Side-chain swaps in a minibinder against 2-oxo-4-hydroxy-4-carboxy-5-ureidoimidazoline decarboxylase

The target was 2-oxo-4-hydroxy-4-carboxy-5-ureidoimidazoline decarboxylase from Deuterostomia.

Target sequence: MAEKFTIEAINQQEYEEFIENFENIAEHGILIAGAVWSHRPFQSFDHLHRCFCDFMDSLPESGKQSILRCHPNLAGKLARQGKLTSESEQEQASAGLSSLTDEQYNEIHKNNDIYRKKFSFPFVICARENKIAAILQGLQTRIQNARELELQKGIEEVKKISYYRLLDMIQEKTLSPKKPKL

Starting binder sequence: DENEEEIEEFLKKVRDMFKELAEEIDVEIDEEYLEDVAEFFKHMYKKGEITMNQIRRVLKRIVKKQKKAQEERR

Backbone model:
Amino acid sequence: MAEKFTIEAINQQEYEEFIENFENIAEHGILIAGAVWSHRPFQSFDHLHRCFCDFMDSLPESGKQSILRCHPNLAGKLARQGKLTSESEQEQASAGLSSLTDEQYNEIHKNNDIYRKKFSFPFVICARENKIAAILQGLQTRIQNARELELQKGIEEVKKISYYRLLDMIQEKTLSPKKPKL
Amino acid sequence: DENEEEIEEFLKKVRDMFKELAEEIDVEIDEEYLEDVAEFFKHMYKKGEITMNQIRRVLKRIVKKQKKAQEERR
């Protein structure tokens, strides 16, 4: 089960411990966690999340494409075979992707193929923020965009995925009081 | 360019280290993945965000994860 940490506990983690705990926040997560650790001390959940986001934003186009290319397809072959990571499986289930009709699966599969051929990376959308209808419509709409826009949108969705994965791991209660939610 | 020469020497060290660590525990490394990892380290190195000691520690974990994945396929 997910272990929750205070920010103070995270700031005390040694290099390997931090990487092990945070390697699944994003694809290539061992590398990203390795870079993020150097920005200790983290002041808050928002600061920690921003460190992950800033690293992704700092990557050249090839690095951003690499992150997207490592993402599994929504409702793809790995999902049907039960081979998704625990995090990816939970995320797709939350959107209803584990219970698609054959027709819905075929439509997603077809459009995923079109998207990948056009852009050279998979379609990425944060499943925790979207239900099946929004995912289907988003896929149809975003196929029409320019490649540069889709690279940017894909990374923004990875940032949202990272947000929810971090939220699962962070205990908001700290020694310092925080204002009401953002 | 001196900067480019230094970066290429760095990348050679990273690639060699990755291959050596993989060989030590009998892990097959996809060349495209090796190059992706090397590019991430180049980016981090140019920003001053990683040391060679840290690169070795990260690579050891990557290779260990690749070994587990390789064994599960068999």

All structures and effects on binding reported here were computed, and none was measured in an experiment.

When M44W was applied to the binder, predicted binding went down. M44, in the second helix, had rested against target A35 and F55. The tryptophan touched target G34 and A35 but left F55, and binder K47 lost its hydrogen bond to target S58. The rigid indole probably fitted this space less well than a flexible methionine. The starting design remained the parent sequence.

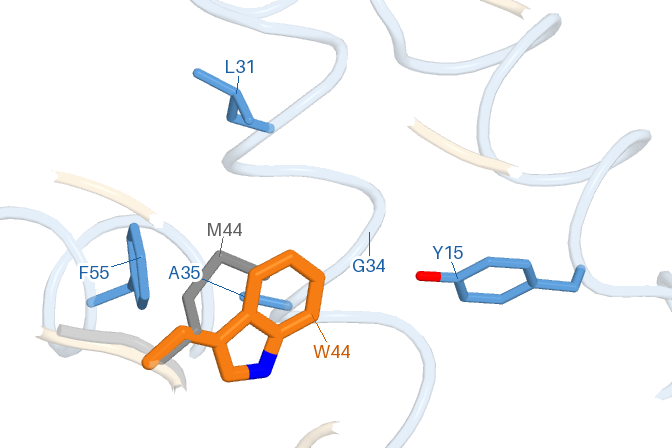
M44W near target L31, G34, A35 and F55, with the old side chain in gray, the new one in orange and target residues in blue. These views use one predicted model apiece and draw its polar contacts as dashes; the description keeps to bonds found in a majority of the models.

E32Q+L34K amounted to a predicted upgrade to binding. Neither position, both in the second helix, had made steady contact with the target. Afterwards Q32 only grazed target R69, and K34 still had no steady partner, but binder D36 gained a salt bridge to R69 and packing against target S66. Removing a neighbouring negative charge may have helped D36 pair with the arginine, although neither swap was tested alone. This variant became the parent sequence.

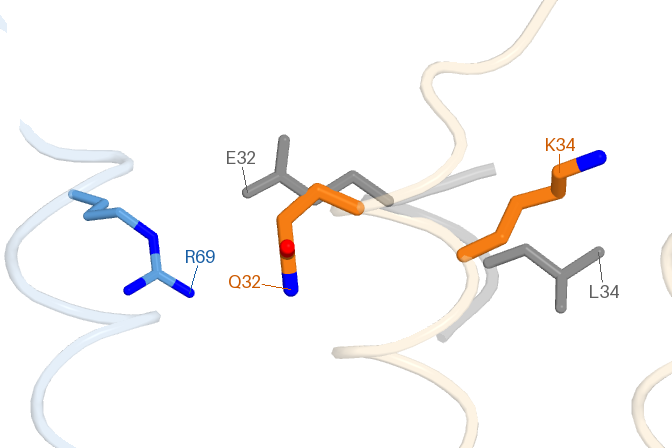
E32Q+L34K on the binder, shown with target R69.

The predicted affinity of D36E+R61Y was severely compromised. The longer glutamate at binder position 36 left target S66 and R69 and hydrogen-bonded to target H28. In the third helix, R61 had lain against target E20 and I30 and formed a salt bridge with target E23. The tyrosine extended that packing to target I19 and E23, but replaced the salt bridge with a hydrogen bond. Binder I62 also lost target L31. Each swap removed a charge pair, so either could have contributed, and neither was kept.

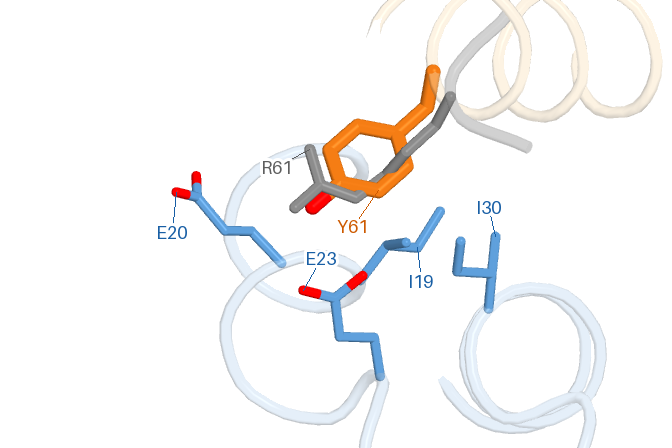
R61Y among target I19, E20, E23 and I30.

With R61Y alone applied to the parent sequence, modelled binding fell sharply. The tyrosine again packed broadly and hydrogen-bonded to target E23, while binder Y33 and F40 lost target H28 and binder E49 lost its hydrogen bond to target H39. This swap was thus sufficient for a large loss. A neutral ring seemed a poor substitute for a positive charge beside the target's acidic E20 and E23.

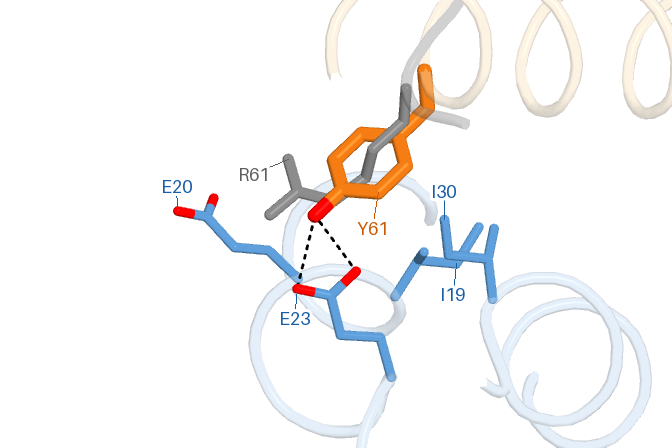
The single swap R61Y beside target I19, E20, E23 and I30.

Y33H+Q54E represented a large downgrade to predicted binding. Binder Y33, in the second helix, had leaned on target H28, which the smaller histidine scarcely reached. In the third helix, E54 lay against target Y15 as the glutamine had, but brought a negative charge towards a target helix carrying E16 and E20. Reduced packing and charge repulsion were both plausible causes and could not be separated. The parent sequence was retained.

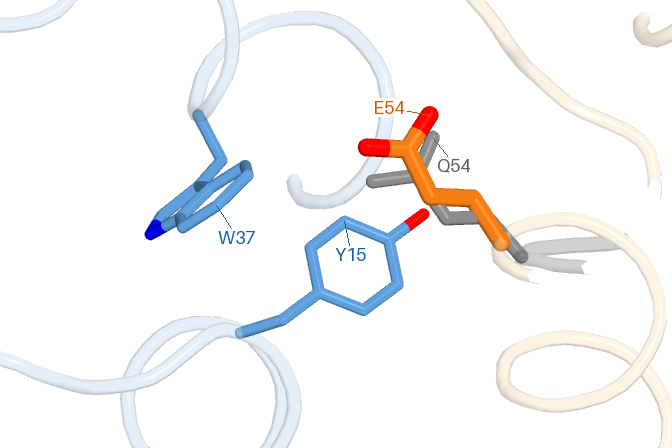
Q54E with target Y15 and W37.

For D36L+F41R, computed affinity was heavily compromised. Leucine at position 36 still touched target S66, but could form neither the hydrogen bond to it nor the salt bridge to target R69. F41, also in the second helix, had packed against target L31, whereas the arginine found no lasting partner. The binder shifted on the target, losing its packing against target H28 and gaining contacts that included a salt bridge from binder E49 to target R40. Both swaps appeared to mismatch their surroundings, one removing charge from a polar patch and the other adding it to a hydrophobic one. Both were discarded.

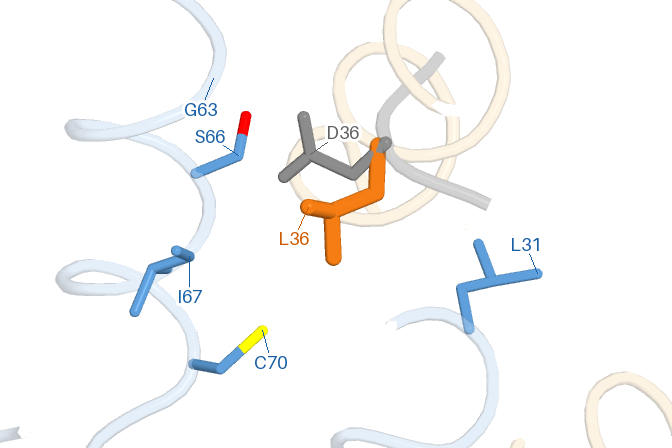
D36L near target G63, S66, I67 and C70, with the old binder laid onto the new pose.

When R61Y+K65P was introduced, binding was predicted to drop steeply. Both original residues had formed salt bridges from the third helix to target E23. Y61 lay against target E16, I19, E20 and I30, and P65 made no steady contact, so neither engaged E23. Proline, which lacks a backbone amide hydrogen, may also have disturbed the helix. Its share was unclear, since R61Y had already been very costly alone, and the parent sequence stood.

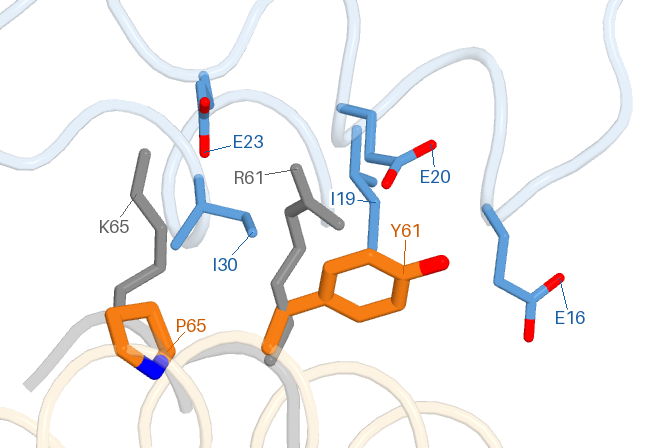
R61Y+K65P with target E16, I19, E20, E23 and I30.

R61S was a major downgrade to modelled binding. The short serine hydrogen-bonded to target E20, but gave up the arginine's packing against target E20 and I30 and its salt bridge to E23. Binder E49 also lost its hydrogen bond to target H39. Since a large aromatic and a small polar residue both fared badly, the position apparently needed length and positive charge together. R61 stayed in the parent sequence.

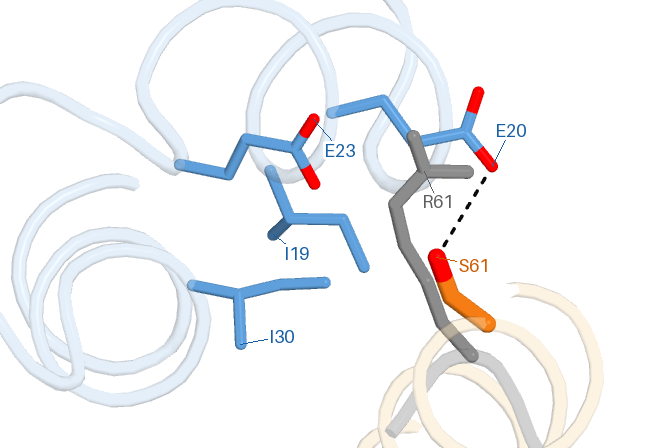
R61S facing target I19, E20, E23 and I30.

Predicted affinity with F40L was greatly compromised. From the second helix, F40 had touched target H28, L31, F55, L59 and G63. Leucine kept most of these partners and added target S66, but no longer reached F55, and binder H43 lost its hydrogen bond to the backbone of target S58. New contacts from binder E39 to target S62 and from binder V58 to target I30 did not compensate. The phenyl ring was probably needed to span this largely hydrophobic surface, and it was retained.

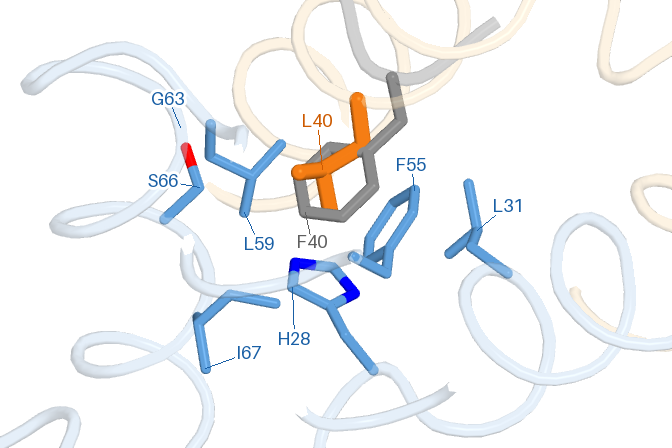
F40L among target H28, L31, F55, L59, G63, S66 and I67.

When F41L was applied, predicted binding went up. The leucine met target L31 just as the phenylalanine had, and the gains appeared elsewhere: binder F40 reached target I67, and binder V58 reached target I30. A smaller hydrophobic side chain may have let the helices settle more closely onto the target. Each of these contacts had also appeared in poorer variants, however, so they were at most a partial explanation. F41L joined E32Q+L34K in the parent sequence.

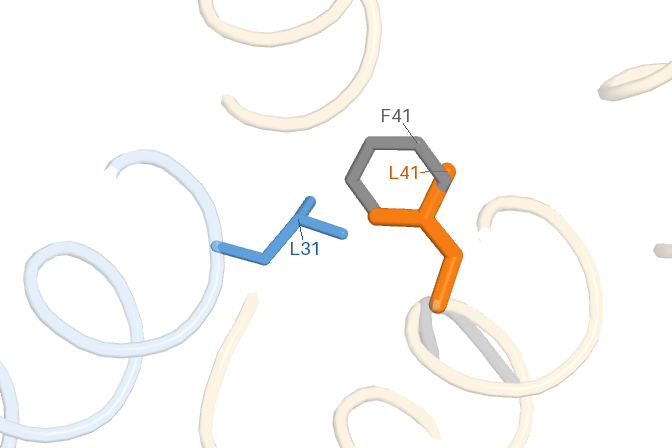
F41L next to target L31.

I50Y proved a substantial downgrade to computed binding. In the loop between the second and third helices, I50 had only brushed target Y15. The tyrosine hydrogen-bonded to the backbone of target L31 and A35 and lay against target G34 and A35. At the same time, binder H43 lost its packing against target F55 and S58 and its hydrogen bond to the S58 side chain. The bulky ring seemed to win its contacts at the expense of more useful ones, and it was not carried forward.

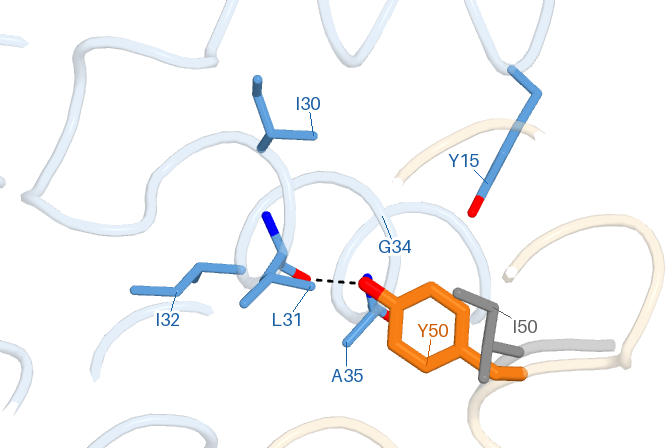
I50Y with target Y15, L31, G34 and A35.

The expected affinity of R74Q was essentially unaltered. Neither arginine nor glutamine at the binder's C-terminus held a steady contact with the target, consistent with a position outside the interface. The parent sequence kept R74.

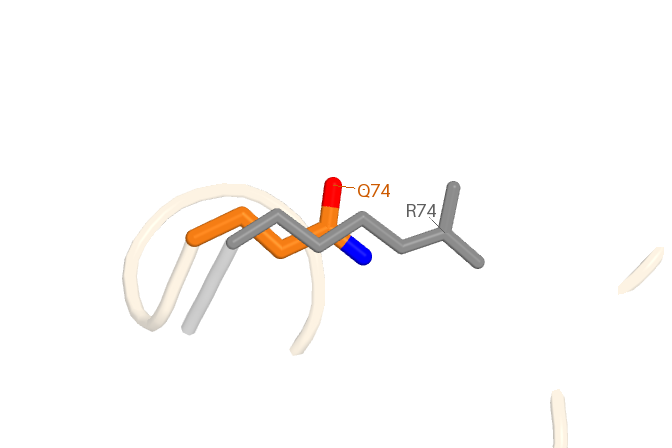
R74Q, with no target residue close enough to be drawn.

With H43F+R57Y in place, modelled binding declined. H43, in the second helix, had packed against target F55, S58, L59 and P60 and hydrogen-bonded to both the backbone and side chain of S58. Phenylalanine preserved only the packing. In the third helix, R57Y traded a salt bridge with target E16 for packing against target Y15, E16 and I19, and binder E49 lost contact with target A35. Both swaps removed polar interactions, so the loss could not be assigned to either, and the pair was dropped.

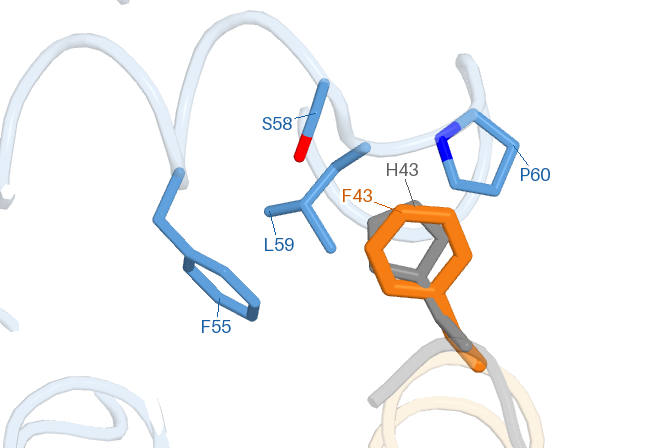
H43F against target F55, S58, L59 and P60.

H43F+E49I counted as a predicted downgrade to binding. F43 again lacked the hydrogen bonds to target S58. In the binder's loop, E49 had touched target A35 and H39 and hydrogen-bonded to the latter, whereas isoleucine lay against target A35 and F55. The hydrogen bonds from binder D36 to target S66 and from binder K47 to target S58 also disappeared. New nonpolar contact apparently did not repay these losses, and the parent sequence was unchanged.

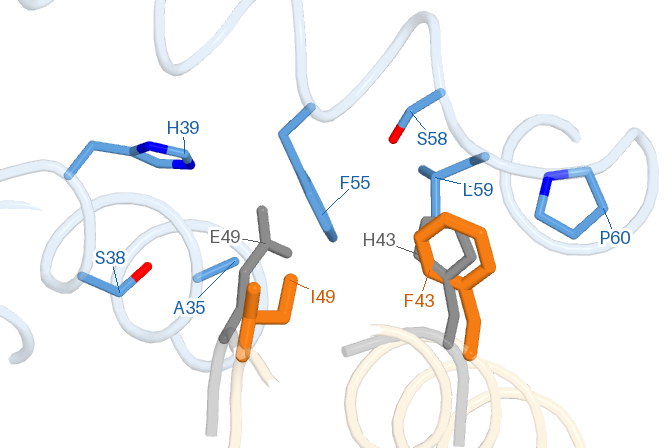
H43F+E49I with target A35, H39, F55, S58, L59 and P60.

For H43F alone, predicted affinity was compromised. The ring kept all of the histidine's packing partners, no contact was lost elsewhere, and binder K65 even gained packing against target E23. This pointed to the hydrogen bonds with target S58 as the likely advantage of histidine, whose ring nitrogens phenylalanine lacks. H43 was retained.

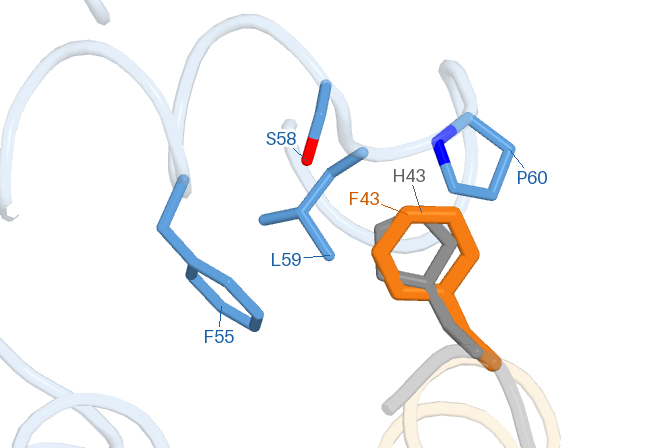
The single swap H43F beside target F55, S58, L59 and P60.

When H43F+R61Y was applied, computed binding fell a long way. The hydrogen bonds from binder position 43 to target S58 and the salt bridge from position 61 to target E23 were lost, as with the separate swaps. Binder D36 also let go of target S66 and R69. Added packing of binder R57 against target Y15 and E16 did not rescue the variant, which was set aside.

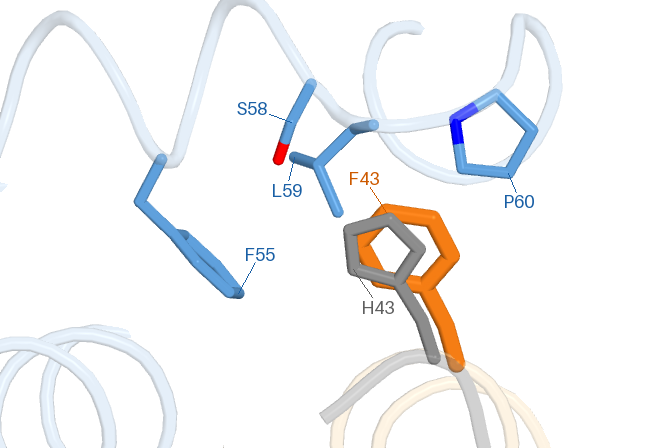
H43F shown with target F55, S58, L59 and P60.

I62V+E72A was roughly neutral for predicted binding. In the third helix, the shorter valine kept target I30 but lost target L31, and the backbone hydrogen bond between binder position 72 and target K83 disappeared. Binder K65 also lost its salt bridge to target E23. These losses did not explain the level outcome, unless the contacts contributed little or were offset in some other way. The variant was not adopted.

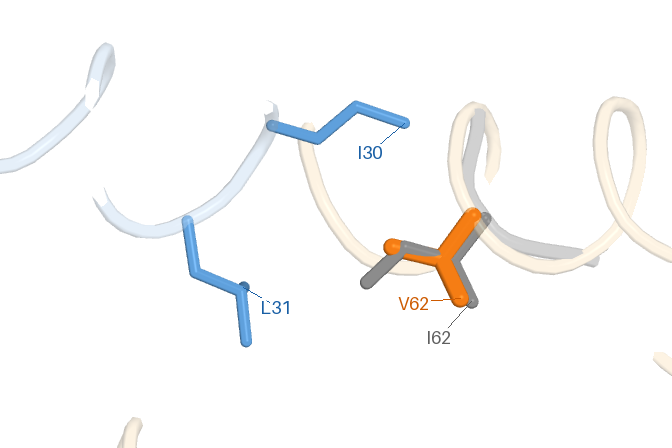
I62V beside target I30 and L31.

The best design overall carried E32Q+L34K+F41L. It was predicted to bind far better than the starting design, and its interface was modelled with confidence.

Final binder sequence: DENEEEIEEFLKKVRDMFKELAEEIDVEIDEQYKEDVAEFLKHMYKKGEITMNQIRRVLKRIVKKQKKAQEERR

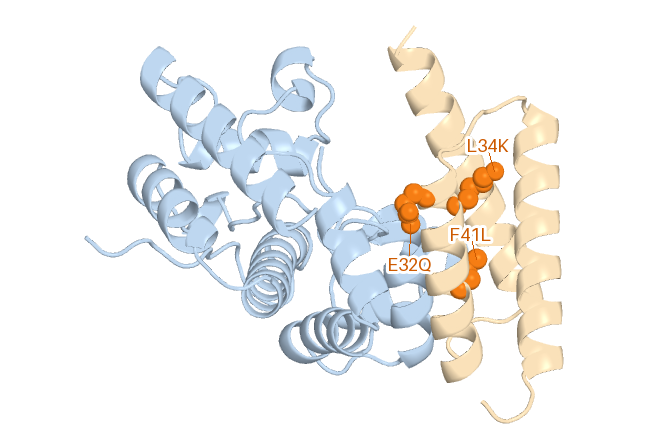
The whole final complex, with the target in pale blue, the binder in pale orange and the side chains that differ from the start as orange spheres.

Taken together, the predictions favored a hydrophobic centre bordered by specific polar contacts. At the centre, binder position 40 called for phenylalanine, reaching across target H28, L31, F55, L59, G63 and I67. Beside it, leucine was preferred to phenylalanine at binder position 41, against target L31, and methionine to tryptophan at position 44, against target L31, A35 and F55. Binder V37, V58 and I62 completed the cover over target I30 and L31.

At the border, the predictions favored arginine at binder position 61, paired with target E23, and histidine at position 43, hydrogen-bonded to target S58. Combined swaps gave less direct support for keeping binder D36 at target S66 and R69, binder Y33 at target H28, binder E49 at target H39, and binder Q54 and R57 at target Y15 and E16. The changes to avoid, by these predictions, were shrinking binder F40, placing bulky rings at positions 44 or 50, and giving up the charge of R61 or the hydrogen bonds of H43 in return for packing.